A binder at this site on the PaaA-like N-terminal domain-containing protein from Rhizobium has to cover nonpolar side chains from helices and strands while also accommodating the lysine and aspartates beside them. Shielding nonpolar surface from water is generally favorable, but burying a charge without a partner is costly. The binder here is a nanobody. All structures and effects described come from computation, not from experiment.

Target sequence: MHYFKPSLKRSHQVFVAGDGSIWIGKDSGKSKKIIQSPPPWVTGLVSKLDGEHTIPRILSELKSERYDLTKCDVQDFVSALAGCGLIEES

Starting nanobody: EVQLVESGGGLVQAGGSLGLSCSASGLRFSIYSFGWYRQAPGKQREFVARIDMFNETNYADTVKGRFTISRDNAKNTVYLQMNSLKPEDTAVYYCSSRLLFNPDYWGQGTLVTVSS

In silico complex, binder last:
């Protein structure tokens, strides 16, 4: 449990492309990271990384959207993004 | 339970090619980083290649230009294509998974022997 209300870094913008890929990049636009063919639960989760939702609330909202996820799944995704330097340090 | 199972090892002549696979289960494959490591008899395990969730890769200097790591999220599989093999590439190759704050997971390894 390393994040209370996880948030993507404010220096980065998120865009969901027409083909469903998720693009995460800095304001400069020179370096972008792309999630090709993300599972639908990844797309739903990324949109909730705004610093306003606790992990339990993120999980509850994703379950109401019928994703079969555990708390560990949400924590693991946040950890993956943090390991790539994309999560705001609290 | 998380399991990583390597396959594709074998005997190959120097200058040849070999493809390794690592099948992963028990984890949400698409968010993990994966790597290949190798250990020759009597030597320490060494890094070979790594791929993250964004398909960004890193290679040891000794394999750059000869080896290619890739992943297929639909098949929960990581690959290592090894070209221009040398006797020095002889080792047991291990697949590993990594996620920040989680323990690393390891396969049991697959033996690659490159004869001169």
């Amino acid at each position: 449990m390393h994040y209370f209300k996880p948030s993507l870094k404010r220096s980065h913008q998120v865009f969901v492309a027409g083909d469903g890929s998720i693009w995460i990049g800095k304001d400069s636009g020179k370096s972008k990271k792309i999630i090709q063919s993300p599972p639908p639960w990844v797309t739903g989760l990324v949109s909730k990384l705004d610093g306003e939702h606790t992990i339990p609330r993120i999980l509850s909202e994703l379950k109401s959207e019928r994703y079969d996820l555990t708390k560990c799944d949400v924590q693991d995704f946040v950890s993956a993004l943090a390991g790539c330097g994309l999560i705001e340090e609290s | 339970e998380v399991q990583l199972v390597e396959s594709g090892g074998g005997l190959v002549q120097a200058g040849g090619s070999l493809g390794l696979s690592c099948s992963a289960s028990g984890l949400r494959f698409s968010i993990y980083s994966f790597g290949w490591y190798r250990q020759a008899p009597g030597k320490q395990r060494e890094f070979v290649a790594r791929i993250d969730m964004f398909n960004e890769t890193n290679y040891a200097d000794t394999v750059k230009g000869r080896f290619t790591i890739s992943r297929d999220n639909a098949k929960n599989t990581v690959y290592l294509q090894m070209n221009s093999l040398k006797p020095e590439d002889t080792a047991v190759y291990y697949c590993s998974s990594r996620l920040l704050f989680n323990p690393d997971y390891w396969g049991q390894g697959t033996l690659v022997t490159v004869s001169s």

Numbering is sequential along each chain and follows no antibody scheme. At the start, the binder's CDR1 loop lies against target Trp41, Asp73, Asp76 and Phe77. CDR2 spans the target's Lys33 to Ile35 strand and the nonpolar patch around Ala80, Leu81, Cys84 and Leu86, while CDR3 follows the helix from Asp76 to Gly83.

## Design 1: F54L

The CDR2 replacement F54L is predicted to impair binding. Binder Phe54 rests against target Lys33, Ile34, Ile35, Cys84 and Leu86, whereas the leucine variant has no reliably modelled pose. Leucine is still nonpolar but smaller, so the starting design may depend on the ring's broader surface.

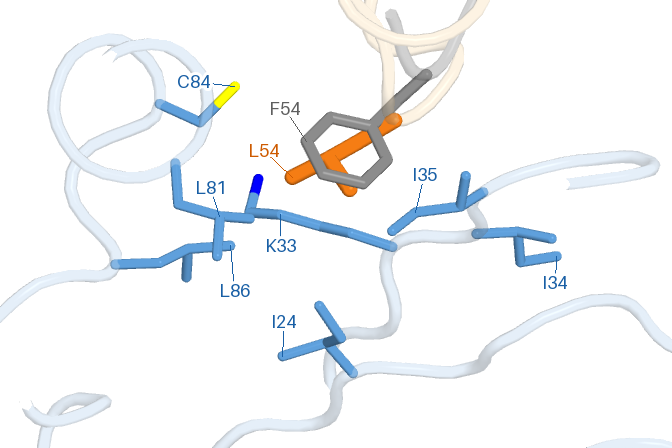
F54L near target Lys33, Ile35, Cys84 and Leu86, with the old side chain gray, the new one orange and target residues blue. Only one of the repeated predictions is pictured each time, with dashes for its possible hydrogen bonds; the text follows the consensus of the predictions, so the two can differ.

## Design 2: F54Y

Computed binding goes down sharply with F54Y, and the binder cannot be placed with confidence. Tyrosine keeps the ring but adds a hydroxyl, which probably finds neither room nor a good hydrogen-bond partner among target Ile35, Cys84 and Leu86.

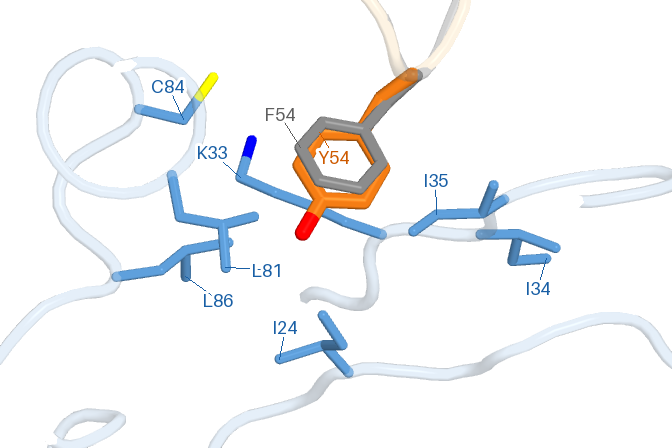
F54Y laid onto the earlier pose, among target Ile35, Cys84 and Leu86.

## Design 3: F54I

F54I is disfavored by the calculation. No dependable pose emerges to replace the ring's contacts with the target strand and Leu86. As with leucine, a smaller aliphatic side chain seems insufficient in this background, and the binder keeps Phe54.

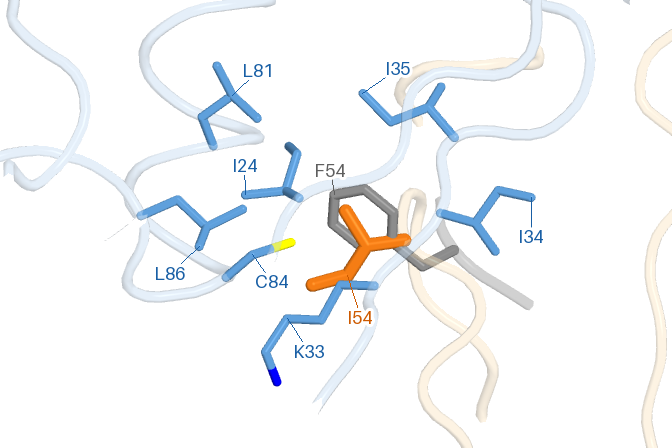
F54I beside target Ile34, Ile35, Cys84 and Leu86.

## Design 4: I31T

In CDR1, I31T is predicted to improve binding and gives the best design so far. Threonine touches target Asp76 and Phe77 just as isoleucine does, and a smaller, partly polar side chain may better suit this border between a charge and a ring.

Contacts also shift elsewhere. Binder Met53 trades target Ile35 for Phe77, binder Leu100 leaves target Ala82, and the binder's framework residue Asn73 gains a hydrogen bond to the backbone of target Gln36.

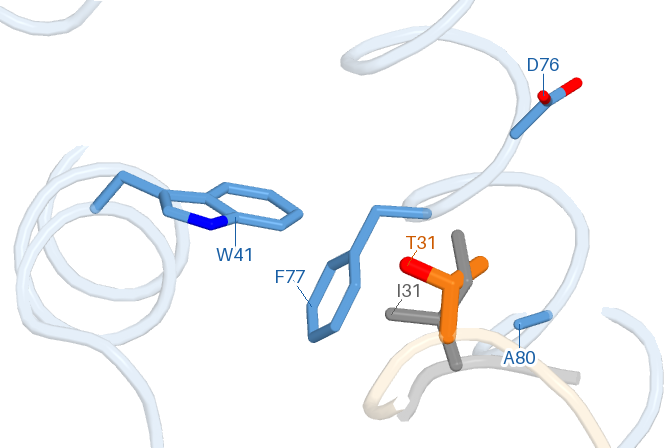
I31T with target Trp41, Asp76, Phe77 and Ala80.

## Design 5: L99K

The calculation strongly disfavors L99K in CDR3. Binder Leu99 lies on the target helix at Asp76 and Ala80. Lysine could in principle pair with the aspartate, but the variant has no trustworthy pose, perhaps because a charge is too costly to bury against the alanine.

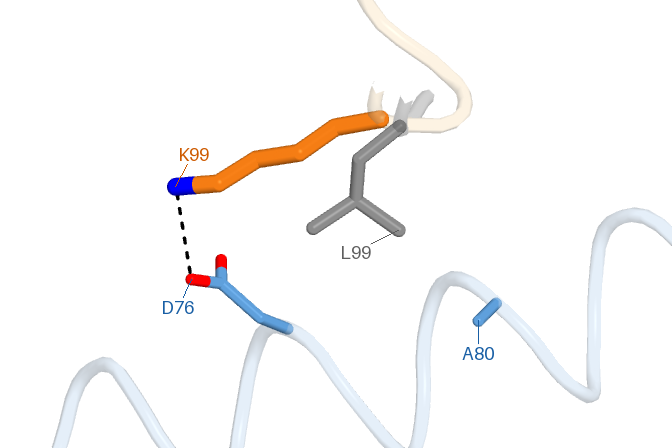
L99K facing target Asp76 and Ala80.

## Design 6: E56L

With E56L in CDR2, computed binding falls steeply. Binder Glu56 forms a salt bridge with target Lys33, and with leucine the pose becomes uncertain. A likely reason is that leucine offers the lysine's charged tip no polar partner of any kind.

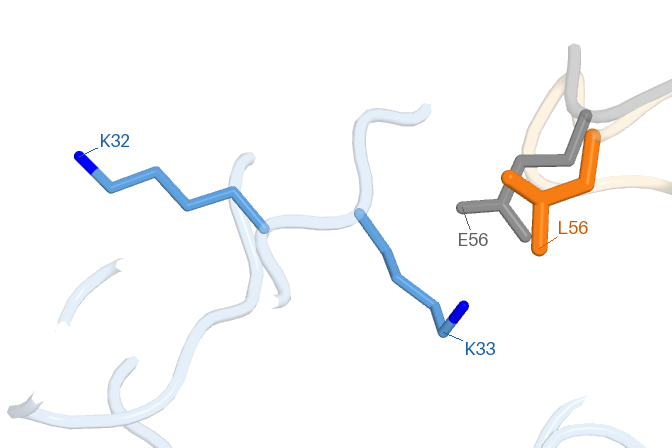
E56L superimposed on the earlier pose, near target Lys32 and Lys33.

## Design 7: F101H

F101H in CDR3 is predicted to impair binding severely. Binder Phe101 only grazes target Ser79 in the best design so far, yet the smaller, more polar histidine leaves no reliable pose. So light a contact does not explain the size of the loss.

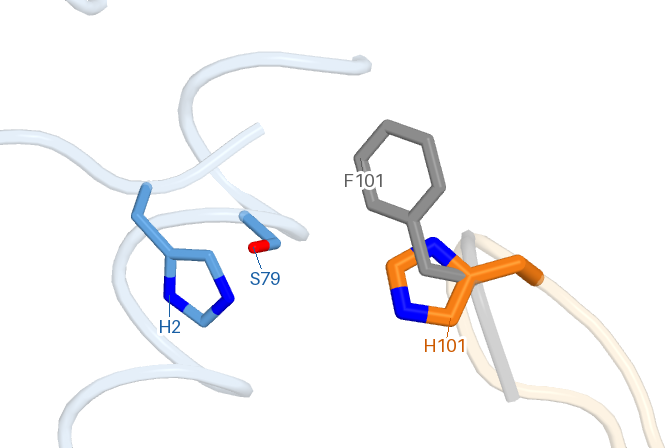
F101H near target His2 and Ser79.

## Design 8: M53R

The CDR2 replacement M53R is heavily disfavored by the calculation. Binder Met53 nestles among target Phe77, Ala80 and Leu81, all nonpolar. Arginine would bring a bulky charged group into that patch, which plausibly explains why the variant finds no convincing placement.

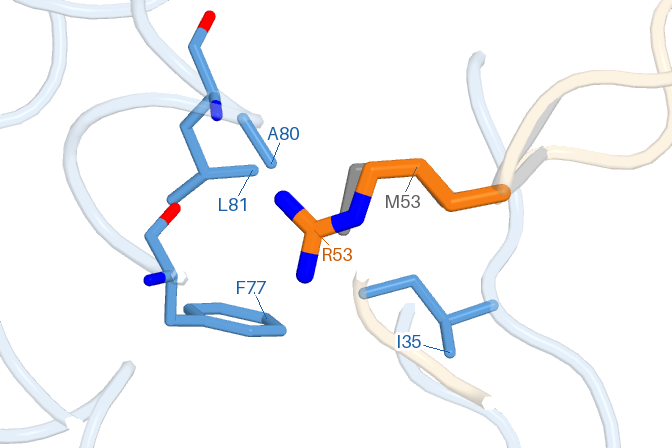
M53R laid onto the earlier pose, with target Ile35, Phe77, Ala80 and Leu81.

## Design 9: L100P

Computed binding goes up with L100P in CDR3, and the replacement is carried forward. Leucine brushes target Ser79 and Gly83, while proline touches Ser79 and Ala80 just as lightly. These contacts say little about the gain, which may come from a change in loop shape or from removing a large nonpolar side chain that is poorly buried.

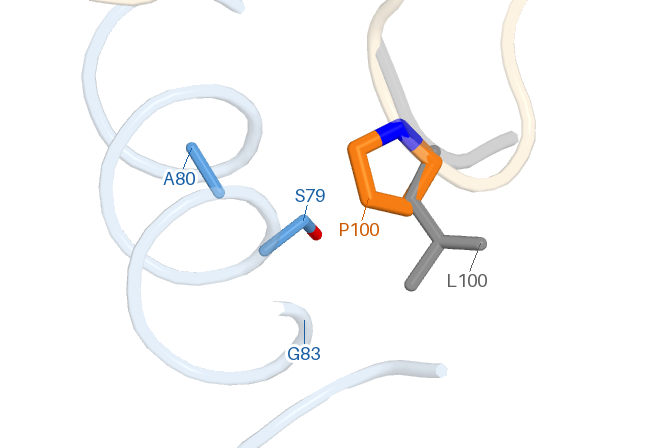
L100P alongside target Ser79, Ala80 and Gly83.

## Design 10: S30A

S30A in CDR1 is favored by the calculation and joins the best design so far. Both serine and alanine sit against target Pro39. Its ring offers a hydroxyl nothing to bond with, so a plain methyl group is probably the better match.

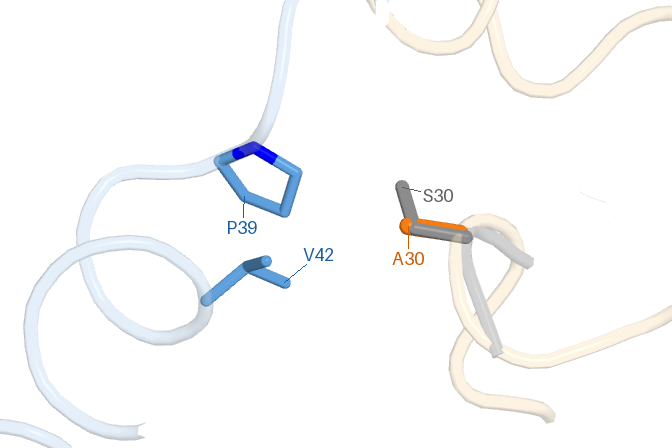
S30A next to target Pro39 and Val42.

## Design 11: T31D/M53P/F54D

Together, T31D/M53P/F54D are predicted to impair binding. Beforehand, binder Thr31 touches target Asp76 and Phe77, while binder Met53 and Phe54 cover the nonpolar patch and adjoining strand. Afterward the binder adopts a different pose, in which none of the three new residues keeps a stable target contact. Placing carboxylates near an aspartate and on nonpolar surface is a plausible cause, but no single replacement can be blamed.

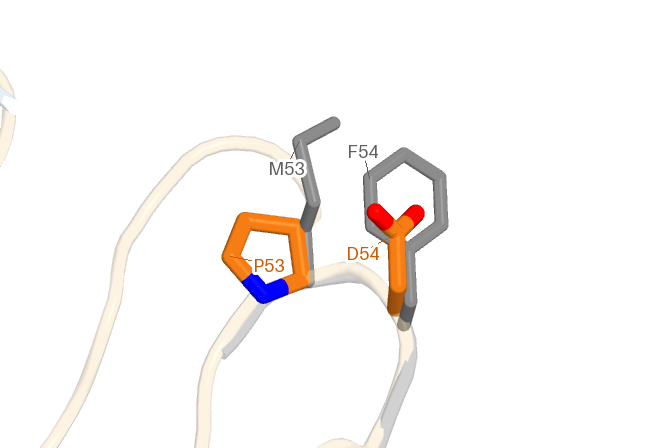
F54D and M53P, with the old binder laid onto the new pose and no target residue near enough to draw.

## Design 12: F54L/E56Q/N102R

The combination F54L/E56Q/N102R raises computed binding and becomes the best design so far. Binder Leu54 retains the ring's contacts with target Lys33, Ile35, Cys84 and Leu86, and its backbone hydrogen-bonds to that of target Ile34. Binder Gln56 leans on target Lys33 in place of the salt bridge. In CDR3, the hydrogen bond from Asn102 to target Asp76 gives way to a salt bridge from Arg102. Binder Asp52 and Met53 also gain contact with target Cys84, and binder Phe101 with target Ser79.

F54L alone is disfavored in the starting design, so either its effect depends on the surrounding sequence or the other replacements outweigh it. The new salt bridge may help, but its share is not isolated.

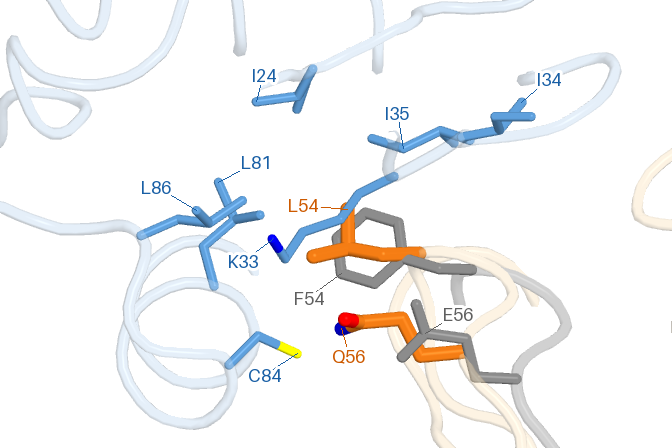
F54L and E56Q with target Lys33, Ile34, Ile35, Cys84 and Leu86.

## Design 13: A30G/D52E/F101Y

Computed binding drops a long way with A30G/D52E/F101Y, and the pose is no longer dependable. Before the change, binder Ala30 touches target Pro39, binder Asp52 touches target Cys84, and binder Phe101 meets target Met1 and Ser79. Glycine removes a methyl group, glutamate lengthens a charged side chain, and tyrosine adds a hydroxyl. Any of these could disturb the fit.

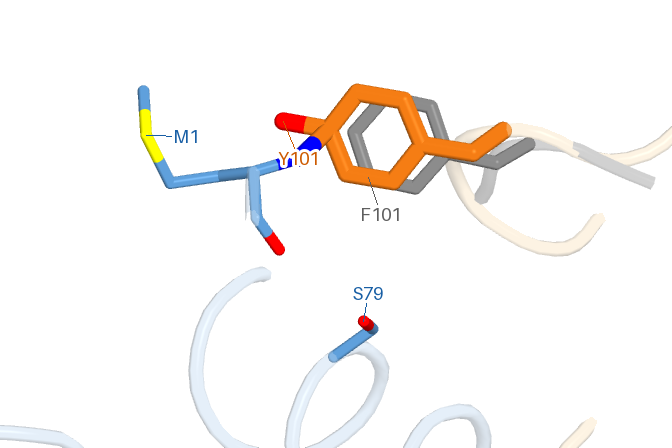
F101Y beside target Met1 and Ser79.

## Design 14: Q56D

Q56D leaves computed binding about the same and is not kept. Aspartate maintains glutamine's contact with target Lys33 and adds a salt bridge to it. Taken with E56L, this suggests that polarity matters more than charge at binder position 56, perhaps because the cost of stripping water from an ion pair offsets its attraction.

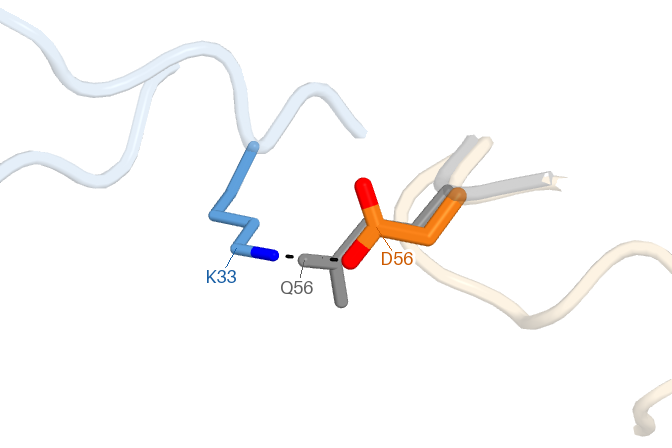
Q56D opposite target Lys33.

## Design 15: L99F

L99F is predicted to impair binding greatly. Leucine fits against target Asp76 and Ala80, but the phenylalanine variant cannot be positioned reliably. Since lysine also fares badly, binder position 99 appears to need a suitable size and shape as well as nonpolar character.

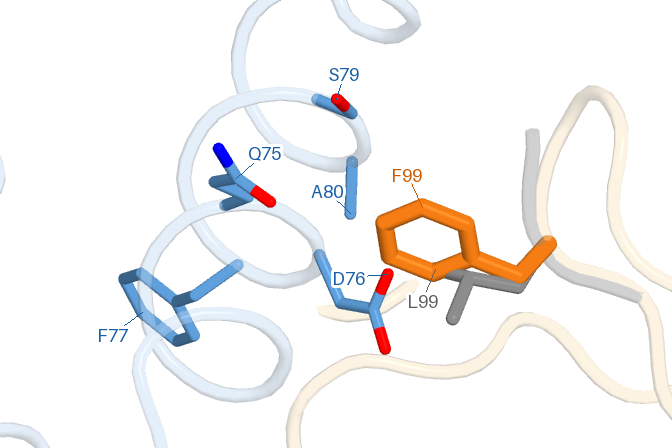
L99F overlaid on the earlier pose, near target Asp76, Phe77, Ser79 and Ala80.

## Design 16: P100Q

The calculation is roughly indifferent to P100Q, so proline stays. Binder Pro100 by now rests on target Ser79 and Ala80. Glutamine only skims that serine, and binder Phe101 loses its own contact with it. Neither proline's rigidity nor its packing seems essential, so the earlier gain may owe more to the removal of leucine.

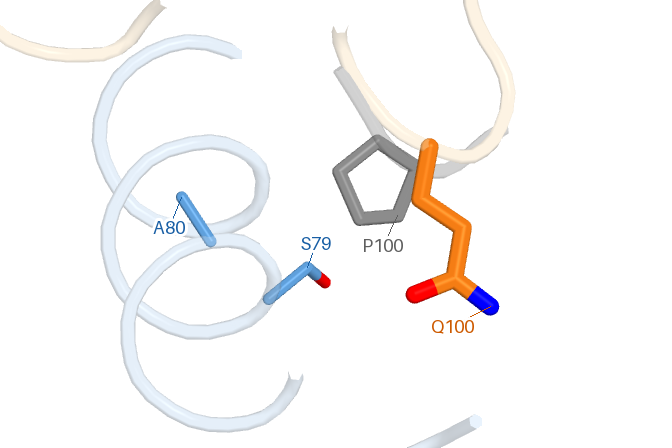
P100Q near target Ser79 and Ala80.

## Design 17: L54V

With L54V, predicted binding is essentially unchanged, and leucine is retained. Valine reaches the same target residues, Lys33, Ile35, Cys84 and Leu86, and preserves the backbone hydrogen bond with Ile34. Target Gln36 gains a backbone hydrogen bond from binder Arg71 and a contact with binder Asn73, which may make up for the smaller side chain.

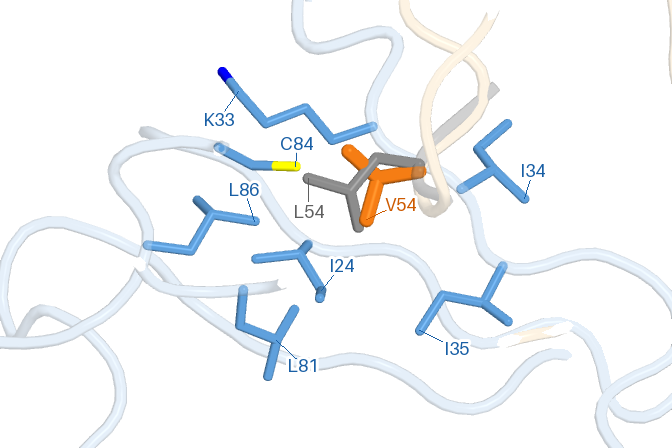
L54V among target Lys33, Ile34, Ile35, Cys84 and Leu86.

## Design 18: L54Q

L54Q is strongly disfavored by the calculation, leaving no well-defined pose. Glutamine is close to leucine in size but would put an amide among target Ile35, Cys84 and Leu86. As with tyrosine, the likely problem is a polar group in nonpolar surroundings.

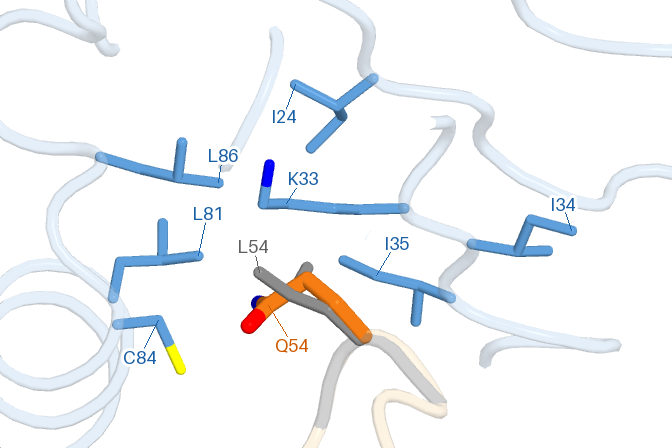
L54Q laid onto the earlier pose, with target Ile35, Leu81, Cys84 and Leu86.

## Design 19: L54I

Computed binding holds about level with L54I, and the binder keeps Leu54. Isoleucine reproduces leucine's contacts, including the backbone hydrogen bond with target Ile34. The two residues also behave alike in the starting design, where both fall short of phenylalanine, so the exact branching seems to matter little.

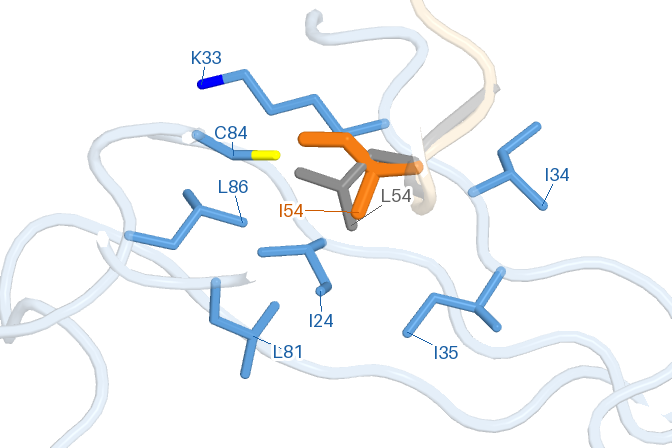
L54I beside target Lys33, Ile34, Ile35, Cys84 and Leu86.

## The resulting design

The best design overall is design 12, which carries S30A/I31T/F54L/E56Q/L100P/N102R. Its predicted binding is far better than that of the starting nanobody, and its interface is modelled with confidence.

Final sequence: EVQLVESGGGLVQAGGSLGLSCSASGLRFATYSFGWYRQAPGKQREFVARIDMLNQTNYADTVKGRFTISRDNAKNTVYLQMNSLKPEDTAVYYCSSRLPFRPDYWGQGTLVTVSS

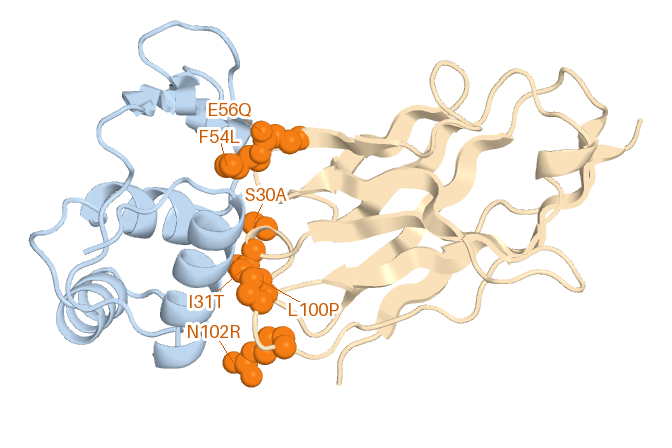
The whole final complex, with the target pale blue, the binder pale orange and side chains that differ from the start as orange spheres.

## What the target wants from a binder

The predictions favor a nonpolar center built from binder positions 53, 54 and 99. Methionine at 53 covers target Phe77, Ala80, Leu81 and Cys84, and leucine at 99 fits against target Asp76 and Ala80. Position 54 calls for a hydrocarbon side chain: phenylalanine does best in the starting sequence, while leucine, valine and isoleucine are about equal in the final one.

Around this center, the favored binder has small residues in CDR1, with Ala30 on target Pro39 and Thr31 by target Asp76 and Phe77. Target Lys33 is best met by a polar residue at binder position 56, charged or not. Binder Arg28 and Arg102 form salt bridges with target Asp73 and Asp76 respectively, though neither is tested alone. In CDR3, proline or glutamine serves at 100, and phenylalanine is worth keeping at 101.

The calculations argue against polar or charged groups at binder positions 53 and 54, lysine or phenylalanine at 99, leucine at 56, and histidine at 101.